# Fitting a helical minibinder to a mixed polar and hydrophobic surface

This site posed two chemical problems at once. A long helix presented leucines and isoleucines bordered by charged side chains, while a neighbouring patch offered a tyrosine and exposed backbone groups. A binder had to cover the hydrophobic surface while supplying partners for any polar groups it shielded from water. The target was a bacteriophage CI repressor helix-turn-helix domain-containing protein from Apibacter.

Target sequence: MKAINRIKQYIDYKGLNNSSFEKKNNLSNGYIAIQLKRKSDLGEGILNKILDNCLDINPEWLLTGKGNMLKSHNDKKLYKFEEPQVEYSAEKNKDTEIISILKDTIHALKESLELKDYKINKLEQENEALKKEINSLNIVKDITVAKPLETISKINK

Starting minibinder, 63 residues: SNSGLSKEEREEIERRRRERKREFGIAERRASATISLLESGNRSNADEVLRAFKRSVERLRAL

Structure prediction before any mutation:
């Protein structure tokens, strides 16, 4: 895993996209995608630019992959109280379960979004159909009925 | 003469739709990063990104 891959993990952690990160660090448009595709080693100038603008990145992690991604971390003492020393194989089995749960959760969230989009599109189609019907009625009945329709809409809160 | 949805209601629906799409993209990327970190044995950093993923899911549920 190269530094460019670790930068992508940081971008994803921060909830940024590549474009936002590129603007923040004065990198050219598409820079991150190109370096990922080429599996590039990053030069000192680019690394310094990133470290100067992303002050929370741990430089040791960025360069070597070792240690925490973030500098300012005060939970090192809390880890000692929570971790039994003999559970490495149990932790690996939990990692497999976590990966499966993450994949299933993303799939379920995607389906939920698609269902909501479908419902919104249906409502928009129905709204357009109702507008056309109302316009047809208003052309025929221009004299008498605009107020009652608004009152009925307000009642249906 | 308007139909069953006010202009403000339609604008709010589109705002939430756009924000759900944005937040889902963040959650998807955070899940992928967590998986990659776990597969490489970097459990401490995976846990950090997993917490961020959970925050994205919570925001998504509110939308």
């Amino acid at each position: 895993m190269k530094a460019i891959n670790r930068i992508k993990q940081y971008i994803d952690y921060k909830g940024l996209n590549n474009s936002s990160f590129e603007k923040k660090n004065n990198l050219s448009n598409g820079y991150i995608a190109i370096q990922l595709k080429r599996k590039s080693d990053l030069g000192e100038g680019i690394l310094n630019k990133i470290l100067d603008n992303c002050l929370d990145i741990n430089p040791e992690w960025l360069l070597t992959g070792k240690g925490n991604m973030l500098k300012s971390h005060n939970d090192k003492k809390l880890y000692k109280f929570e971790e039994p020393q003999v559970e490495y194989s149990a932790e690996k089995n939990k990692d497999t379960e976590i990966i499966s749960i993450l994949k299933d959760t993303i799939h379920a969230l995607k389906e939920s979004l698609e269902l909501k989009d479908y419902k919104i599109n249906k409502l928009e189609q129905e709204n357009e159909a109702l507008k056309k019907e109302i316009n047809s009625l208003n052309i025929v009945k221009d004299i008498t009925v605009a107020k009652p329709l608004e009152t009925i809409s307000k009642i249906n809160k | 003469s308007n139909s069953g949805l006010s202009k403000e209601e339609r604008e709010e629906i589109e705002r939430r739709r756009r924000e759900r799409k944005r937040e889902f993209g963040i959650a998807e990327r955070r899940a992928s990063a967590t998986i990659s970190l776990l597969e490489s044995g970097n459990r401490s950093n995976a846990d950090e990104v997993l917490r961020a993923f959970k925050r994205s899911v919570e925001r998504l549920r509110a939308l």

Two binder helices met the target. Each step edited the running best, and edits were carried forward only if they improved on it. The structures and the direction of every change in binding came from computation, without experimental confirmation.

## 1. R20→E

The predicted effect of R20→E on binding, judged against the starting design, was neutral. In the binder's first helix, R20 had placed a positive charge beside target K116. Glutamate formed a salt bridge there and packed on target L113. However, binder I13 left target I120 and binder R17 lost its hydrogen bond to target N121, which may have cancelled the gain.

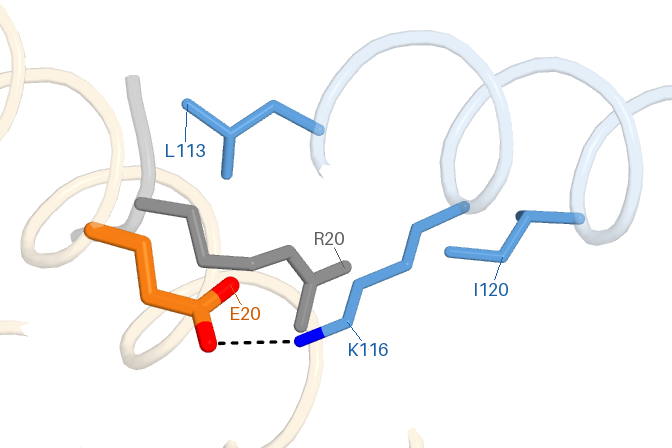
R20→E near target L113, K116 and I120, with the old side chain gray, the new one orange and target residues blue. Dashes in these pictures mark polar contacts in a single prediction; only those that persist from model to model count as bonds in the text.

## 2. A52→G

With A52→G, the binder was predicted to bind less tightly. This second-helix alanine had rested on target Y13, whereas glycine kept no steady contact. Binder E48 also stopped packing on that ring. Losing the methyl group probably cost both packing and helix stability, since glycine makes a backbone more flexible.

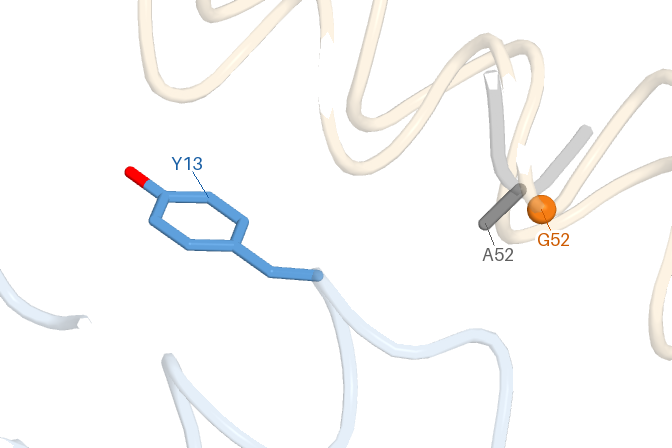
A52→G beside target Y13.

## 3. R10→Q/L38→I/F53→V

For predicted binding, R10→Q/L38→I/F53→V was detrimental. In the first helix, glutamine removed a like charge near target K131, and isoleucine kept leucine's contacts with target D95, I98 and I99. In the second, F53 had covered target L102, T105 and I106, but valine only grazed L102. That lost coverage was a plausible cause, although no edit was tested alone.

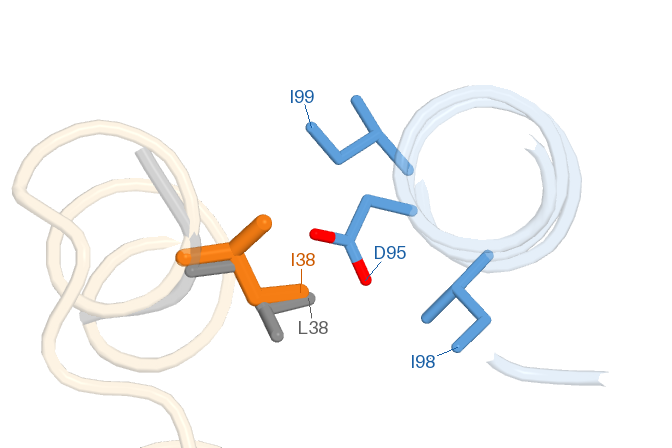
L38→I beside target D95, I98 and I99.

## 4. G4→A

Judged against the running best, the computed effect of G4→A was neutral. This position lay in the binder's N-terminal loop, where glycine and alanine alike only brushed target N127. The added methyl apparently had little to engage.

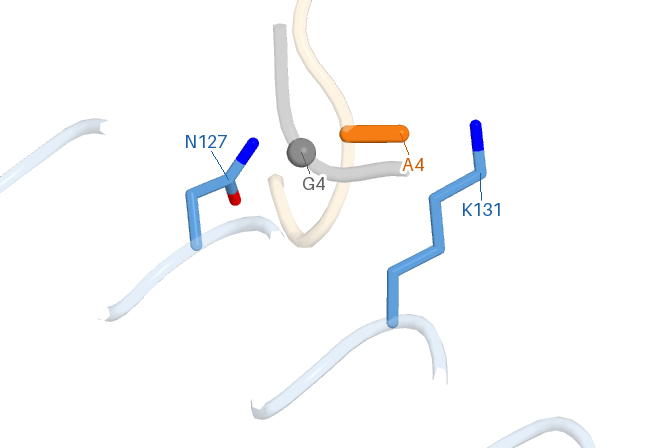
G4→A near target N127 and K131, with the old binder laid onto the new pose.

## 5. N45→Q

With N45→Q, the binder was expected to hold the target less tightly. From the second helix, N45 had hydrogen-bonded to the backbone of target G67 and M69 and packed against N68 and M69. Glutamine made no lasting contact, and binder S44 and E48 lost hydrogen bonds too. The amide was unchanged, so one extra methylene probably carried it out of register with the target loop.

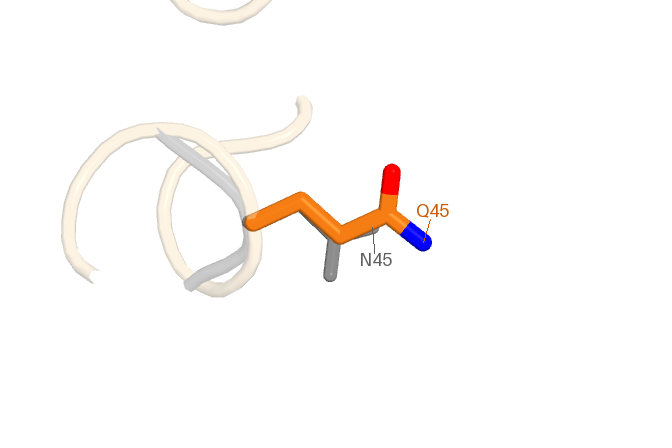
N45→Q, with the old binder laid onto the new pose and no target residue close enough to draw.

## 6. L63→D

For modelled binding, L63→D was neutral. The binder's last residue barely reached target K116 before or after the edit. Aspartate offered a complementary charge but formed no salt bridge, perhaps because a chain end was too mobile to hold one.

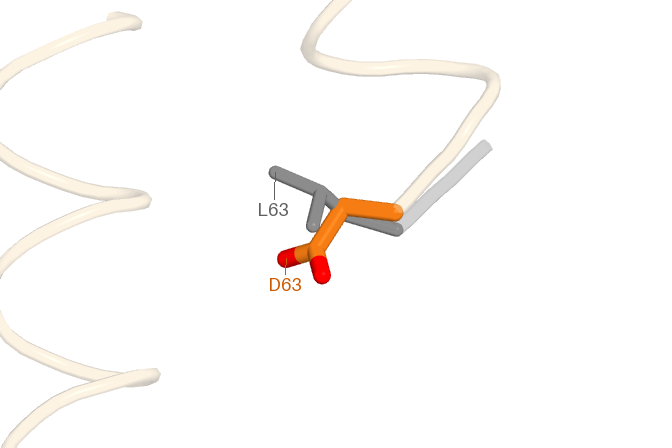
L63→D in the binder, with no target residue near enough to draw.

## 7. S40→Q

The predicted effect of S40→Q on binding was an improvement. Serine, at the end of the first helix, had lacked a steady partner, whereas glutamine packed against target M1. Its greater reach probably extended the edge of the interface. This design became the running best.

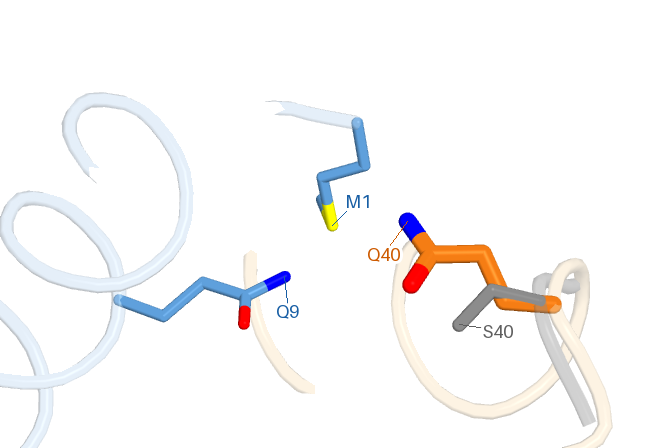
S40→Q near target M1 and Q9.

## 8. R29→M/L38→A/N45→L

With R29→M/L38→A/N45→L, the binder was predicted to bind far less tightly. Binder R29 had made a salt bridge to target D12 and a hydrogen bond to the backbone of target L16. Binder L38 had covered target I98 and I99, and binder N45 had held the target loop. The replacements removed two hydrogen-bonding side chains and shortened a hydrophobic one. No reliable pose emerged, so the new contacts were unknown.

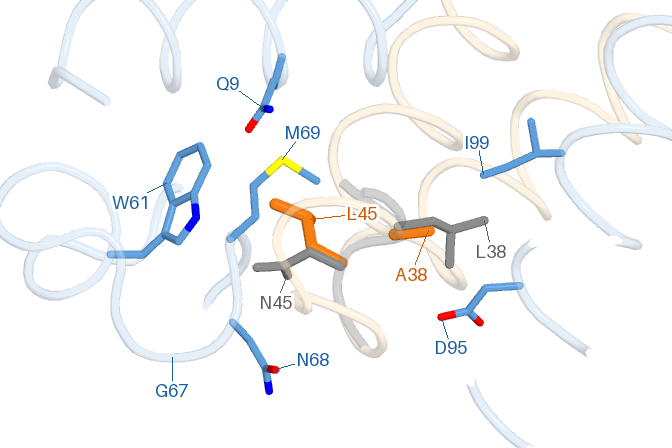
N45→L and L38→A laid onto the earlier design's pose, near target G67, N68, M69, D95 and I99.

## 9. F24→L

For binding to the target, F24→L was computed to be detrimental. The first-helix ring had spanned target I106, L109, K110 and L113, while leucine reached only K110 and L113. Binder E28 gained a salt bridge to target K110, but this apparently could not replace the ring's broad hydrophobic coverage.

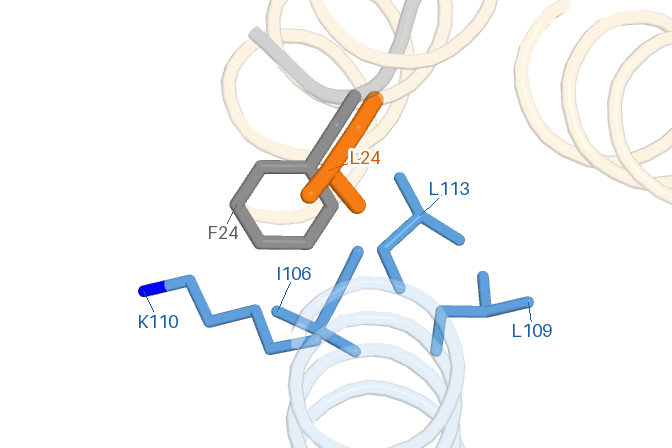
F24→L beside target I106, L109, K110 and L113.

## 10. L60→F

Against the running best, the predicted effect of L60→F was neutral. Near the end of the second helix, leucine had touched target L109, and phenylalanine added S112 and L113. Elsewhere, contacts were traded: binder V57 gained target L109, while binder L38 exchanged target I99 for D95. A wider local footprint was not enough by itself.

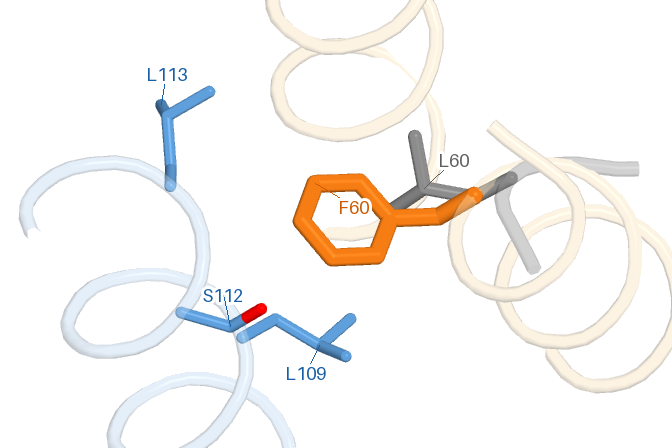
L60→F beside target L109, S112 and L113.

## 11. A27→M/R51→K/F53→Y

With A27→M/R51→K/F53→Y, modelled binding became far weaker. In the first helix, methionine pressed against target I106 and L109, where alanine had scarcely met I106. Lysine lost arginine's glancing contact with target Y79, and tyrosine kept only target L102 of phenylalanine's partners. Crowding at position 27 or a poorly accommodated hydroxyl at 53 could have been responsible.

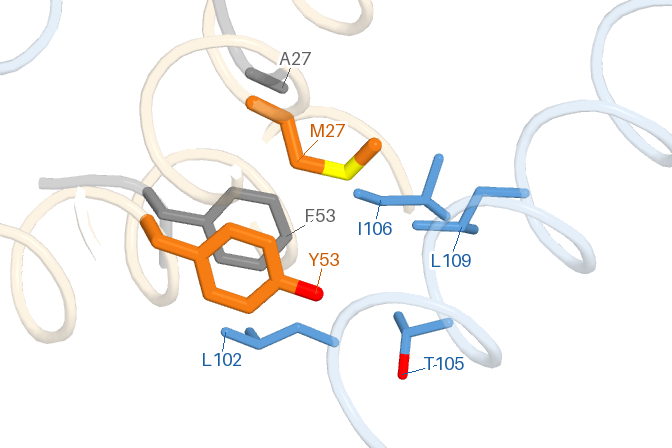
F53→Y and A27→M near target L102, T105, I106 and L109.

## 12. I13→T/R29→Y/R30→L

For predicted binding, I13→T/R29→Y/R30→L was strongly detrimental. Threonine preserved the contact with target I120. The two first-helix arginines, however, had hydrogen-bonded to the backbone of target D12, Y13 and L16, and R29 had paired with the charge of D12. Their replacements lay against target L63, with leucine also meeting target T64, and the pose shifted. This suggested that the arginines had helped position the binder.

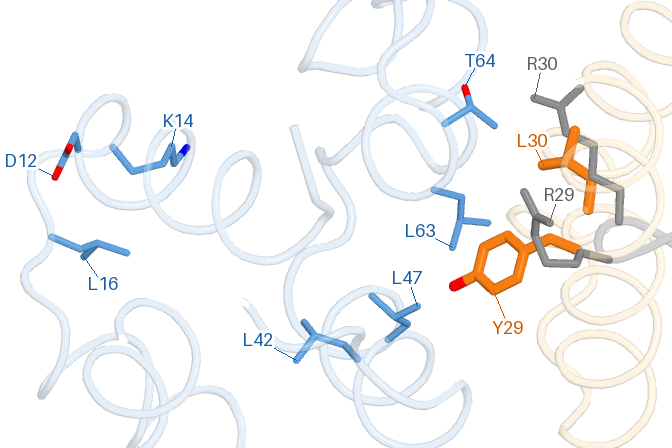
R29→Y and R30→L, with target residues including D12, L16, L63 and T64.

## 13. L37→F/Q40→A/V49→A

The computed effect of L37→F/Q40→A/V49→A on binding was neutral. In the first helix, phenylalanine kept leucine's contact with target Q9 and reached W61 and M69 as well. The alanines at 40 and 49 largely withdrew from target M1 and Y13, respectively, and binder R29 lost its salt bridge. Gains and losses may have balanced.

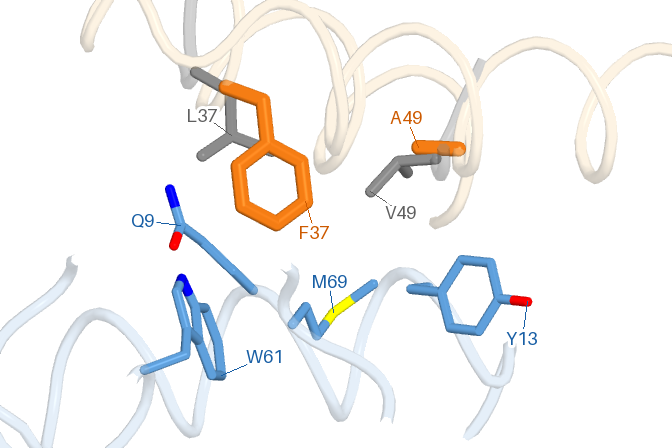
L37→F and V49→A near target Q9, Y13, W61 and M69.

## 14. R17→L/R51→F/L60→W

With R17→L/R51→F/L60→W, the binder was predicted to bind less tightly. Leucine at first-helix position 17 packed on target D117 and I120 but gave up arginine's salt bridge to D117 and hydrogen bond to N121. Position 51 remained peripheral, and tryptophan covered the same residues as phenylalanine in step 10. The lost polar contacts were a plausible cost, though tryptophan's bulk could also have mattered.

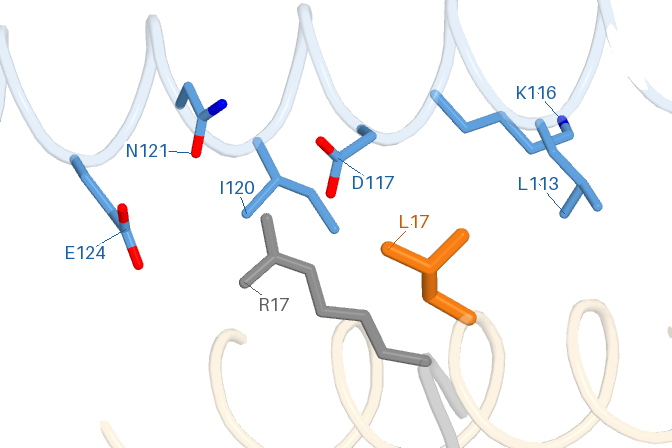
R17→L, with target residues including D117, I120 and N121.

## 15. L37→R

For modelled binding, L37→R was severely detrimental. Leucine had rested against target Q9, while arginine found no stable partner. The pose moved, separating binder I26 from target G15 and binder E28 from target I106. Because the bulky phenylalanine had been tolerated within step 13, charge seemed a likelier problem than size alone.

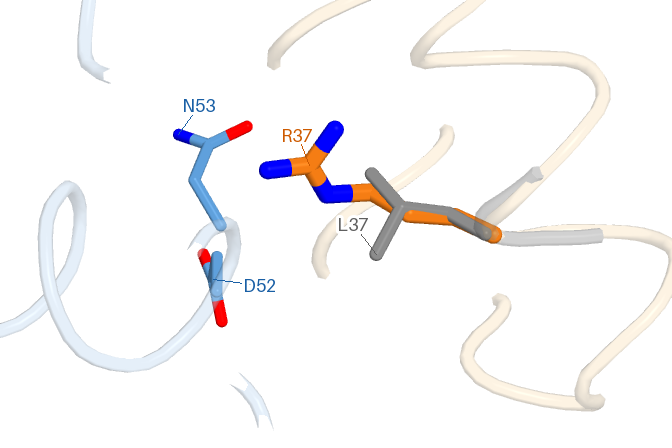
L37→R near target D52 and N53, with the old binder laid onto the new pose.

## 16. A27→K

The predicted effect of A27→K was a large reduction in binding. Alanine had just reached target I106, and lysine only skimmed I106 and L109, so the contacts explained little. Methionine here had also belonged to a far weaker predicted binder, suggesting that long side chains fitted poorly. Lysine additionally brought a charge toward hydrophobic residues.

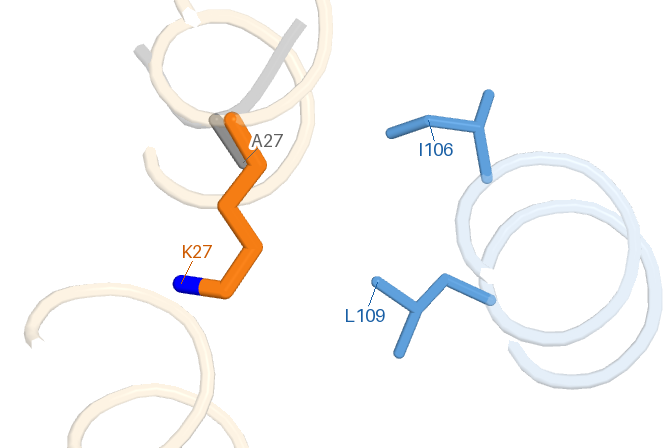
A27→K beside target I106 and L109.

## 17. R30→H/R43→N/F53→S

With R30→H/R43→N/F53→S, the binder was expected to bind much more weakly. Binder R30 had bonded to the backbone of target D12 and Y13. At the start of the second helix, R43 had packed on target E91 and formed a salt bridge with D95, while F53 farther along had covered the target's long helix. Shorter replacements may have weakened all three attachments, but the pose was too uncertain to tell.

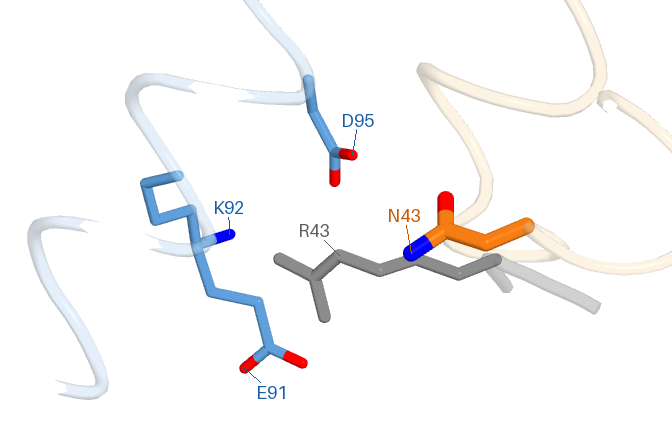
R43→N with target E91, K92 and D95.

## 18. E39→W/D47→S/L50→I

For computed binding, E39→W/D47→S/L50→I was highly detrimental. Tryptophan, like glutamate, hardly touched target I99, and serine lost a faint contact with target Y79. In the second helix, L50 had packed on target L102, whereas isoleucine merely grazed I98. Binder I35 also left target L102. Uncovering that leucine may have contributed, but these changes did not clearly explain so large a drop.

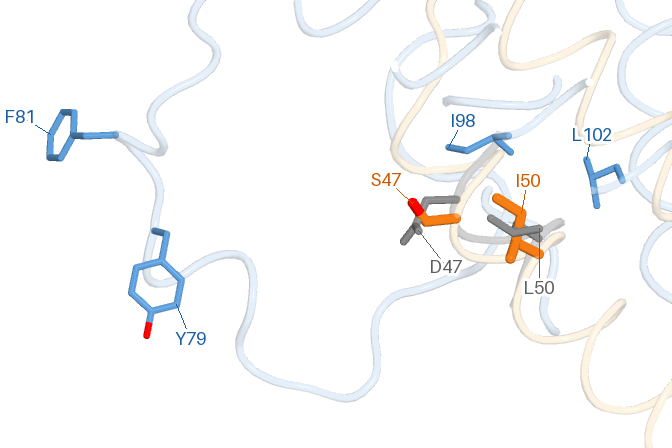
D47→S and L50→I near target Y79, F81, I98 and L102.

## 19. E48→V/F53→H/L60→F

Judged against the running best, the predicted effect of E48→V/F53→H/L60→F was an improvement, and all three second-helix edits were kept. Valine still packed on target Y13, without glutamate's hydrogen bond to it or contact with target L70. Histidine retained only target L102, phenylalanine spread over target L109, S112 and L113, and binder V57 gained target T105 and L109.

Valine may have avoided the cost of partly burying a charge, and binder V57 may have compensated for histidine's narrower coverage. Since L60→F alone had been neutral, the gain apparently required at least one of the other edits, but their contributions were not separated.

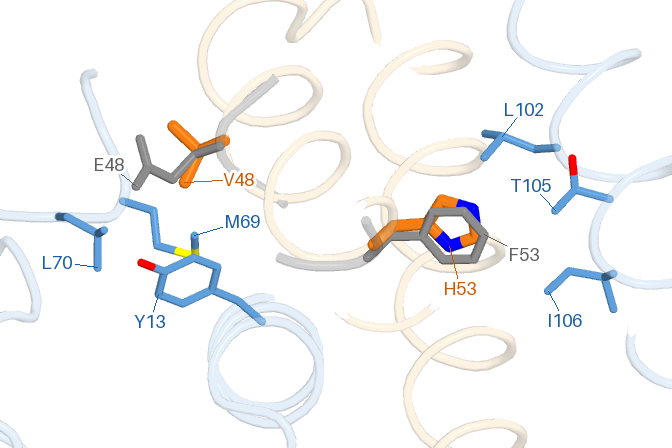
E48→V and F53→H near target Y13, M69, L70, L102, T105 and I106.

## What this target wanted from a binder

The best design carried S40→Q/E48→V/F53→H/L60→F. It had a confidently modelled interface and was predicted to bind far better than the starting design.

Final sequence: SNSGLSKEEREEIERRRRERKREFGIAERRASATISLLEQGNRSNADVVLRAHKRSVERFRAL

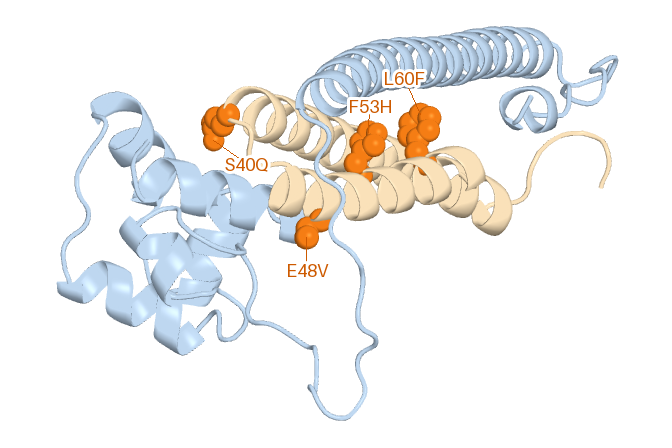
The final complex, with the target pale blue, the binder pale orange and side chains that differ from the start as orange spheres.

Along the target's long helix, the predictions favored a broad aromatic side chain at binder position 24 and a small alanine at 27. Binder I35, L38, L50 and V57 supplied further hydrophobic cover, flanked by salt bridges from R17 and R43, though none of these was edited alone.

At the polar patch, the predictions favored exact reach: asparagine at 45 for the target's loop backbone, alanine at 52 against target Y13, and glutamine over serine at 40 beside target M1. They also favored a hydrophobic residue at 37 and, on evidence from combined edits, arginines at 29 and 30. Binder V48, H53 and F60 were favored as a set.

The changes to avoid, by these predictions, were a long side chain at 27, arginine at 37, a longer amide at 45, glycine at 52, leucine in place of the ring at 24, and removal of several polar anchors together. Edits near the chain ends and a new salt bridge at 20 brought no predicted gain.